Engineer: A loop methionine, with several binder side chains gathered around it, marks this site on the iron-sulfur cluster assembly accessory protein from Cyanobacteriota.

The target is: MIHLSTVAAKEINRLQLKHQQLEARLRLGVQKGGCAEFYYTLDFDEGINPGDRIYECGGISVIVDEQSVHYIADLTLEYSEDLMGGGFRFHNPKALESCGCGNSFRAG

The starting minibinder, of 76 residues, is: GKLREARRYQRRAARYYRKGTKRSYKRARRYLKKAIRILEEYFPHGEHHYEPGSGLMDDKDLEHYKRFLREIERRQ

The two are predicted to dock like this:
Amino acid sequence: MIHLSTVAAKEINRLQLKHQQLEARLRLGVQKGGCAEFYYTLDFDEGINPGDRIYECGGISVIVDEQSVHYIADLTLEYSEDLMGGGFRFHNPKALESCGCGNSFRAG
Amino acid sequence: GKLREARRYQRRAARYYRKGTKRSYKRARRYLKKAIRILEEYFPHGEHHYEPGSGLMDDKDLEHYKRFLREIERRQ
């Protein structure tokens, strides 16, 4: 189950409204690279591919490709509004290690 | 990409800022300026819209980084 914090959902909604992305879903995934083995990706996507999984999280439609599902099935997406480090944060219980930047991880 | 690089610089700046010394503030400032430079090139002045492929960043993030820079400079 993918989770969005209340603050993360509000920020995504702000972005969708401001940039006229209301017909897109939030595509959440992973790619090889970064500080560790994988890094997380976020984008708005109006498309859908075979094997994609769609989740409804706090009023946000989230889409995850089949390959990424296995790495992030229990991910929580958070958003920090503090002065020092605003931005999205990823809490992934399946990650064995996370990079200090918080945007990459090692799955094992 | 460039936005991921900017985010890395900003997070490094935050780590140095948390150390709370005069030397660490100088390092925080240096890295945050690098992040801001990237965002200013990616979101040039006068842009009003989110750009696809930006990794869910827009001009709010540039404004946020600039506020952080002002805080660091106040601490020096």

Analyst: That is target M84. Nearby, binder L56 rests against target L15, L42, F44 and F88, while binder D58, D59 and K60 pair with charges on a target helix. All structures and outcomes here are computational estimates, not measurements.

Engineer: Binder Y17, in helix 1, and F68, in helix 3, both lie against target M84. What do Y17I and F68T do?

Analyst: Predicted affinity is lower, so the start remains the running best. I17 still touches M84, but T68 shifts to target L83, and binder Q10 loses its hydrogen bond to M84. Removing both rings may leave the methionine less well covered.

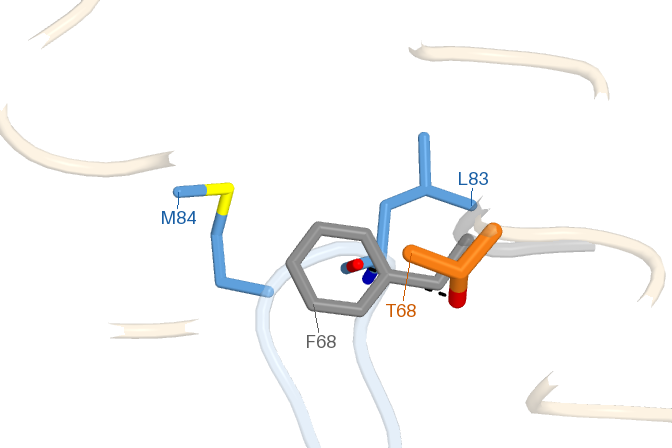
F68T beside target L83 and M84, with the old side chain gray, the new one orange and target residues blue. Throughout, dashed lines are the polar contacts of just the one model drawn; the description keeps to bonds found in a majority of the models.

Engineer: Q10, in helix 1, bonds to target M84's backbone, and K60, in helix 3, pairs with target E11 beside R14. How about Q10Y with K60R?

Analyst: The predicted effect is neutral, and neither is kept. Y10 bonds to the target backbone at L83, G85 and G86, and R60 adds a salt bridge to target E81, but binder D58 loses target R14 and L15. Gains and losses may cancel.

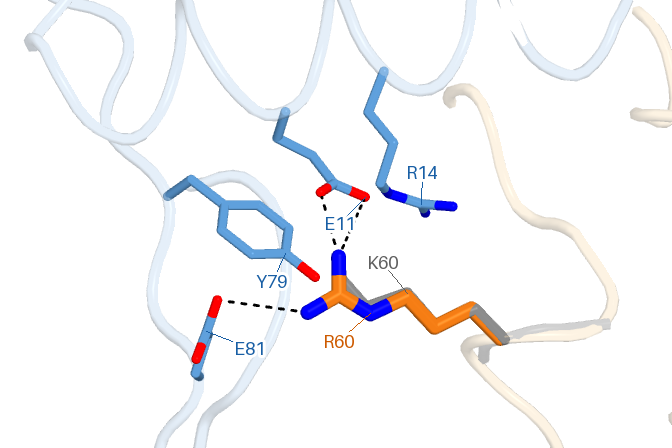
K60R with target E11, R14 and E81.

Engineer: G55, in the binder's loop, only grazes target L42. What about G55Y?

Analyst: It is computed to be favorable and joins the running best. The ring reaches target F90 and N103, probably covering surface that glycine leaves open.

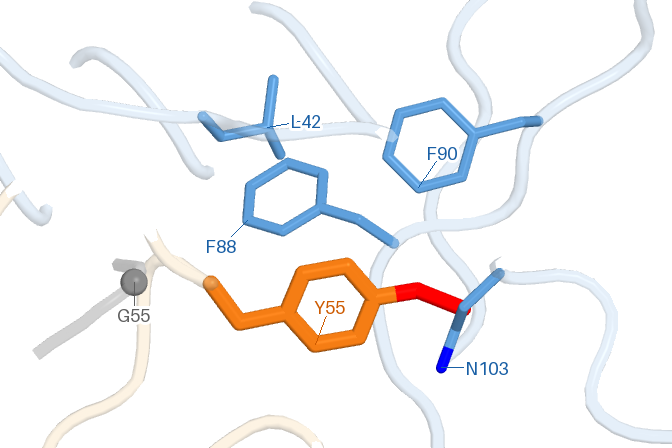
G55Y with target L42, F88, F90 and N103.

Engineer: R18, in helix 1, brushes target M84, and loop residue G53 bonds through its backbone to target D43. And R18G with G53P?

Analyst: Predicted affinity is far lower, and both are dropped. No reliable binding arrangement emerges. Proline might distort the loop, or glycine loosen the helix.

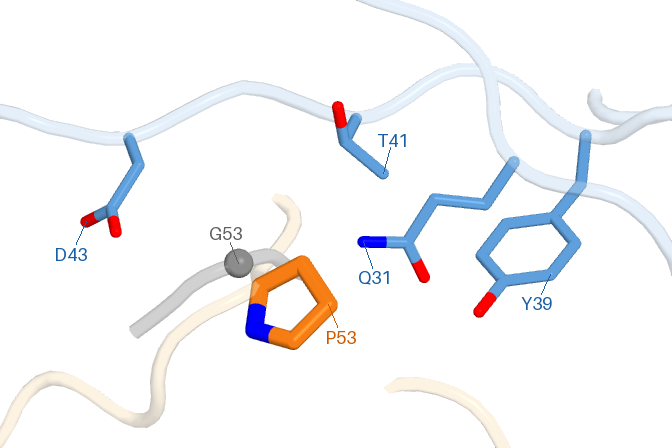
G53P with target Y39, T41 and D43.

Engineer: In helix 3, K60 now pairs with target E11 and E81, while H64 skims target E81 and G86. What of K60V with H64F?

Analyst: The pair is predicted to be severely damaging and is discarded. The binder cannot be placed with confidence. Hydrophobic side chains plausibly suit this acidic patch poorly, though neither change is isolated.

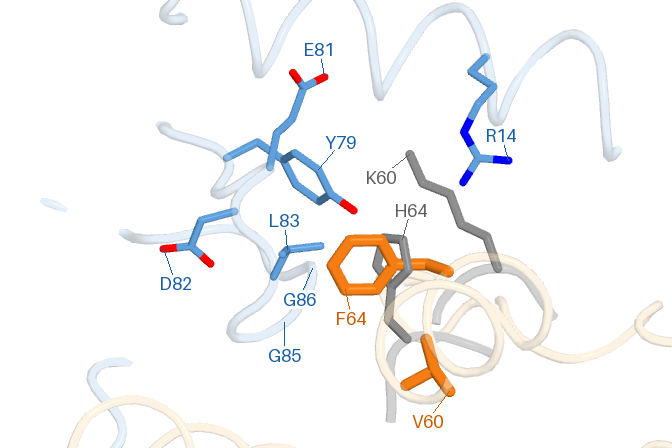
H64F and K60V with target R14, Y79, E81 and D82.

Engineer: Suppose Q10Y comes alone, replacing the glutamine bonded to target M84's backbone?

Analyst: Predicted affinity is higher, so the running best now carries Y10 and Y55. Y10 lies against target M84 and G86 and bonds to the backbone of L83, G85 and G86. Glycines leave backbone accessible, which likely suits a ring tipped with a hydroxyl. This suggests K60R masked the benefit earlier.

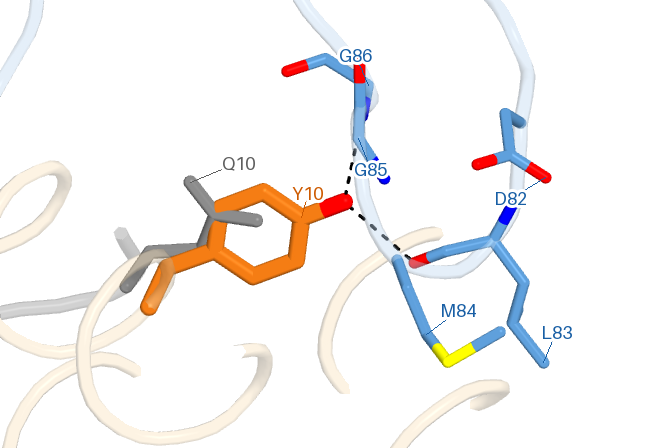
Q10Y with target L83, M84, G85 and G86.

Engineer: Y10 holds that loop, and Y55 now touches target F88 and F90. How do Y10K and Y55Q fare?

Analyst: The predicted effect is negative, and both tyrosines stay. K10 bonds to the target backbone at M84 and G86, and Q55 at Y40 and L42. Hydrogen bonds apparently cannot make up for the lost aromatic packing.

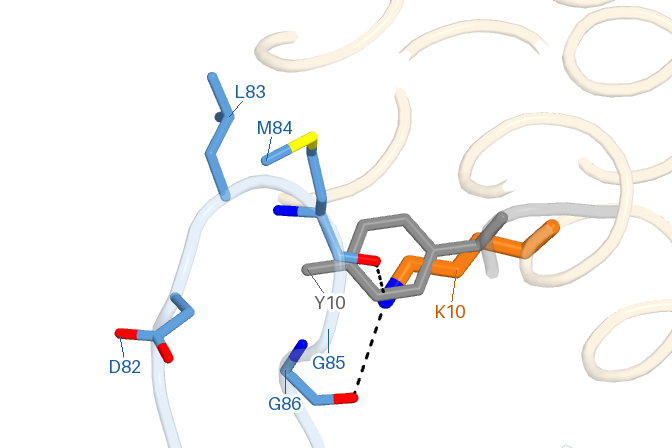
Y10K with target L83, M84 and G86.

Engineer: In helix 1, R15 has no lasting target contact, while Y17 leans on target M84. What follows from R15V and Y17G?

Analyst: They are predicted to be tolerated, but are not kept. G17 hardly reaches M84 and binder Y10 slips off it, while binder R18 gains a bond to its backbone. The ring at 17 seems dispensable here.

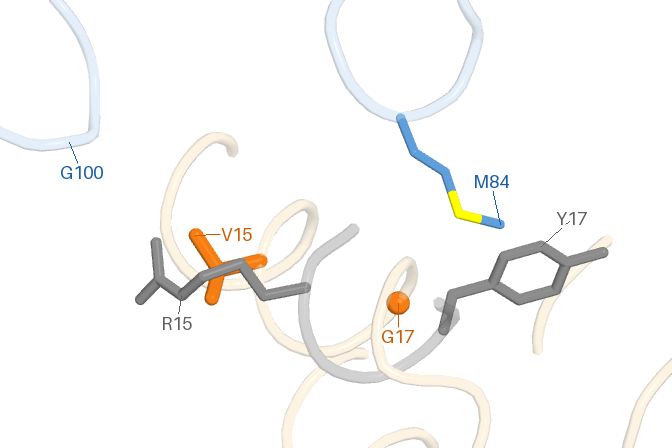
Y17G and R15V with target M84 and G100.

Engineer: Y10 bonds to the target's methionine loop, and D61, in helix 3, just reaches target Y79. What about Y10L with D61S?

Analyst: This round is computed to be strongly unfavorable, leaving the running best unchanged. There is no trustworthy complex to inspect. Leucine lacks the bonding hydroxyl, but losing D61 could also matter.

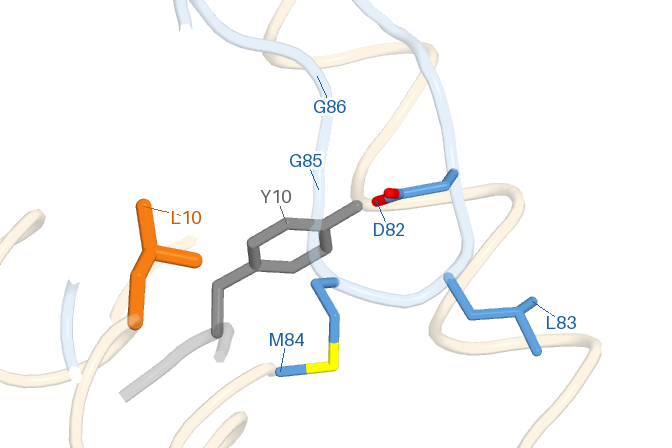
Y10L with target L83, M84, G85 and G86.

Engineer: A14, in helix 1, touches target M84, and Y55 covers target F88 and F90. And A14V with Y55S?

Analyst: Predicted affinity is lower, so neither carries forward. V14 still meets M84, but binder Y10 loses its packing there, and S55 makes only glancing contact with target L42 and N103. Valine may crowd Y10, and serine may be too small to replace a ring.

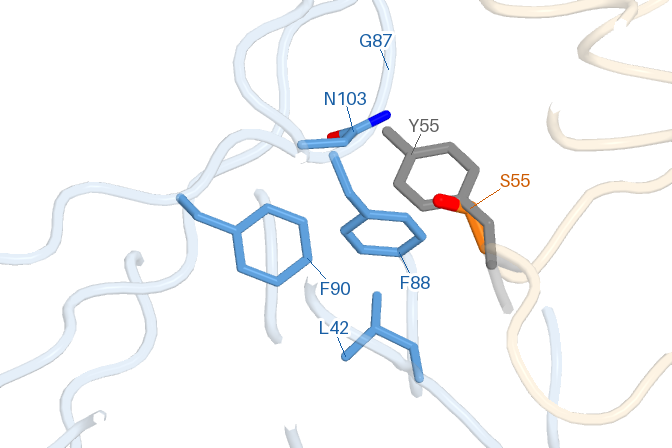
Y55S with target L42, F88, F90 and N103.

Engineer: R67, in helix 3, sits at the fringe of target E81 and L83. What does R67T do?

Analyst: Predicted affinity is about the same, and R67 stays. Threonine rests on L83, so this position probably does not depend on charge.

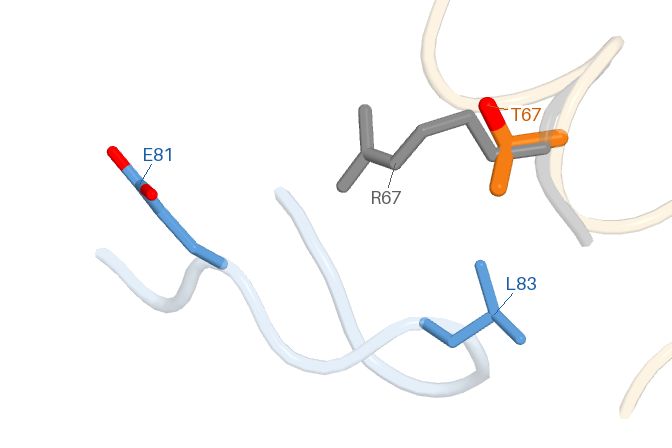
R67T with target E81 and L83.

Engineer: G53 has its backbone bond to target D43. H64 now touches target E81 and L83 and bonds to the backbone of D82 and L83. How about G53D with H64R?

Analyst: Together they are predicted to be advantageous, and both enter the running best. R64 forms a salt bridge with target E81, bonds to Y79 and the D82 backbone, and lies along L83 and G86. D53 keeps the backbone bond and touches target T41, though its charge nears target D43. Binder S54 gains bonds to target L42 and D43. Arginine's reach and charge may help, but this round cannot divide the credit.

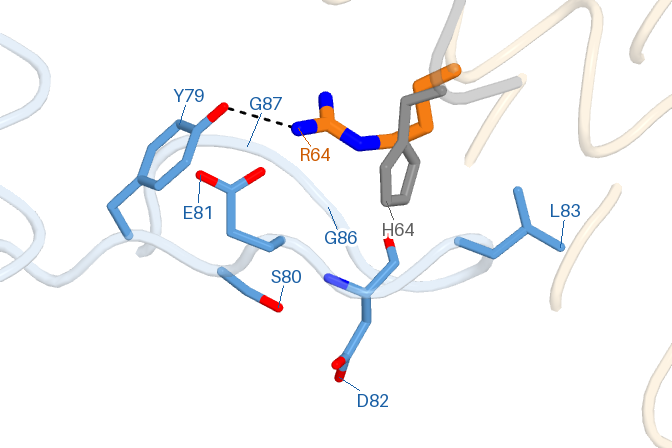
H64R with target Y79, E81, D82 and L83.

Engineer: K60 bridges target E11 and E81, close to target R14. What happens with K60R alone?

Analyst: The predicted effect is strongly negative, so lysine stays. R60 keeps both bridges and presses against R14, while binder D53 and S54 lose backbone bonds to the target. A bulkier positive group beside R14 may shift the binder, but the local contacts hardly explain so large a drop.

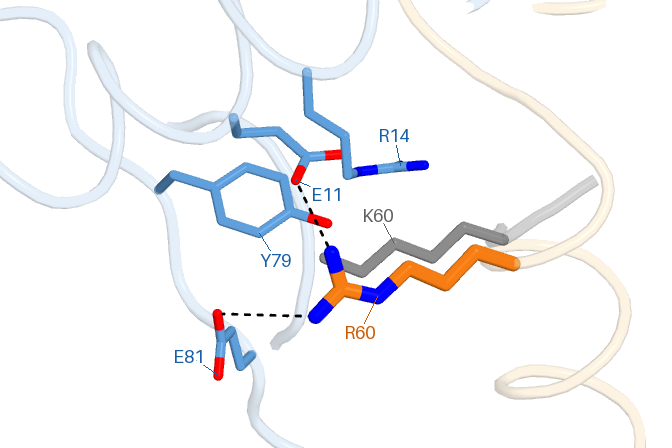
K60R with target E11, R14, Y79 and E81.

Engineer: R11, in helix 1, bonds to the target backbone at F88 and C101, near the like charge of target R89. And R11F?

Analyst: It is computed to be unfavorable and is set aside. The ring touches target G86 and C101 but makes neither bond. Those bonds likely outweigh any relief from repulsion.

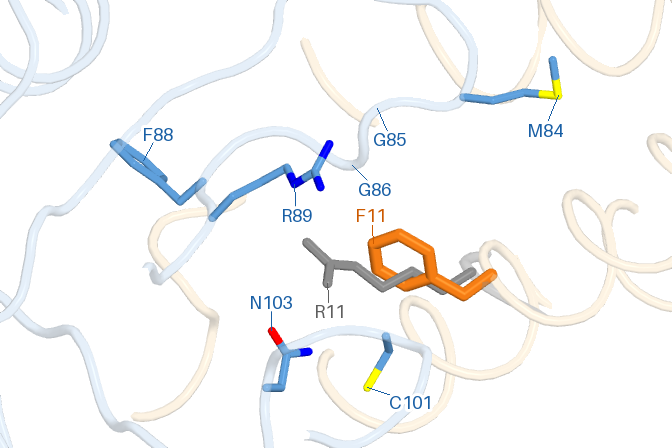
R11F with target G86, F88, R89 and C101.

Engineer: Its neighbor R12 makes no consistent contact with the target. What does R12E bring?

Analyst: The change is predicted to be tolerated, without gain, and is not adopted. E12 also stays clear of the target, probably why reversing the charge matters little. Contacts along the binder's loop rearrange, for no evident reason.

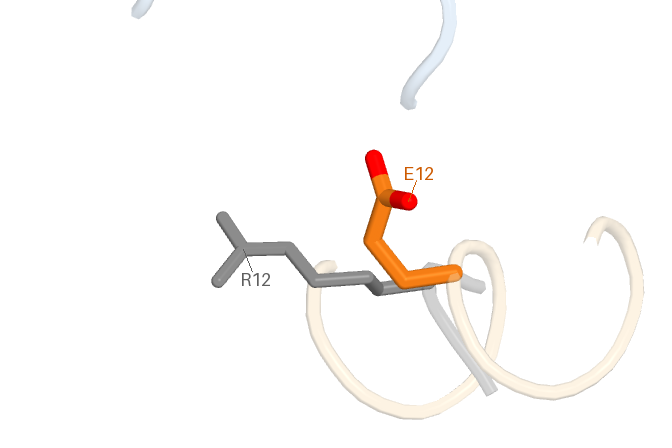
R12E, with no target residue near enough to draw.

Engineer: R64 engages target Y79, E81, D82, L83 and G86. What if R64H restores histidine while D53 remains?

Analyst: Predicted affinity is far lower, and arginine is retained. H64 still touches E81 and L83 and bonds to the target backbone, but the salt bridge and the Y79 bond are gone. Arginine's long, charged side chain therefore appears important, at least alongside D53.

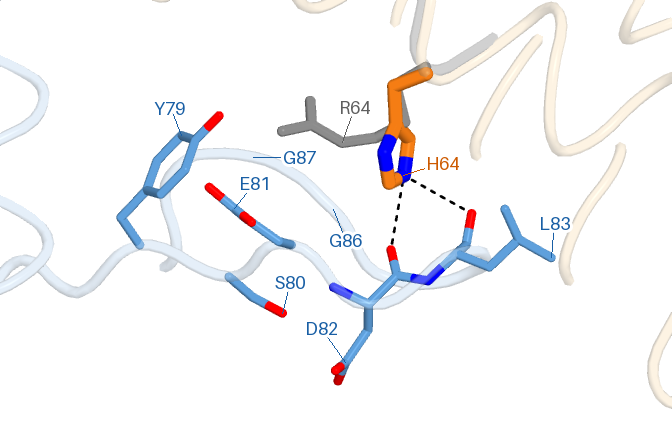
R64H with target Y79, E81, D82 and L83.

Engineer: Which design is best overall?

Analyst: The one carrying Q10Y, G53D, G55Y and H64R. Its predicted affinity is far higher than the start's, and its interface is confidently modelled.

Its sequence is: GKLREARRYYRRAARYYRKGTKRSYKRARRYLKKAIRILEEYFPHGEHHYEPDSYLMDDKDLERYKRFLREIERRQ

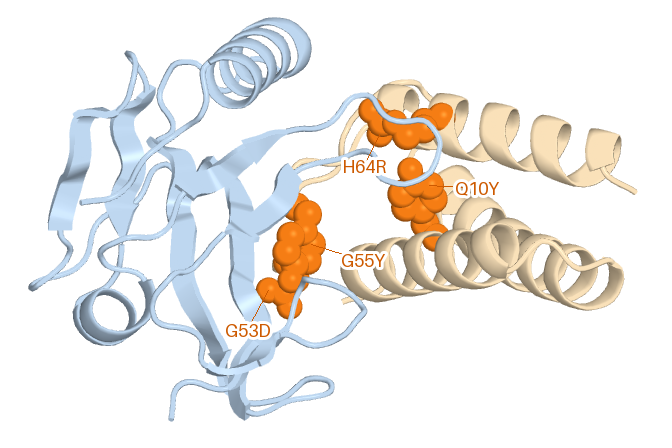
The final complex, with the target pale blue, the binder pale orange and side chains that differ from the start as orange spheres.

Engineer: So what does this target want from a binder?

Analyst: The predictions favor tyrosine at binder position 10 for the target's M84 loop, tyrosine at 55 against target F90, and arginine at 64 for target Y79 and E81. They favor keeping lysine at 60 and the backbone-bonding arginine at 11. Binder L56 fills the hydrophobic patch, and D58 and D59 meet the target's basic helix face, though none of these is varied, and D53's own contribution is unresolved. Binder positions 12, 15, 17 and 67 look permissive.

They disfavor arginine at 60, phenylalanine at 11 and a return to histidine at 64. Less certainly, since the changes come in pairs, they argue against replacing the rings at 10, 55 or 68, putting proline at 53, or making 60 and 64 hydrophobic.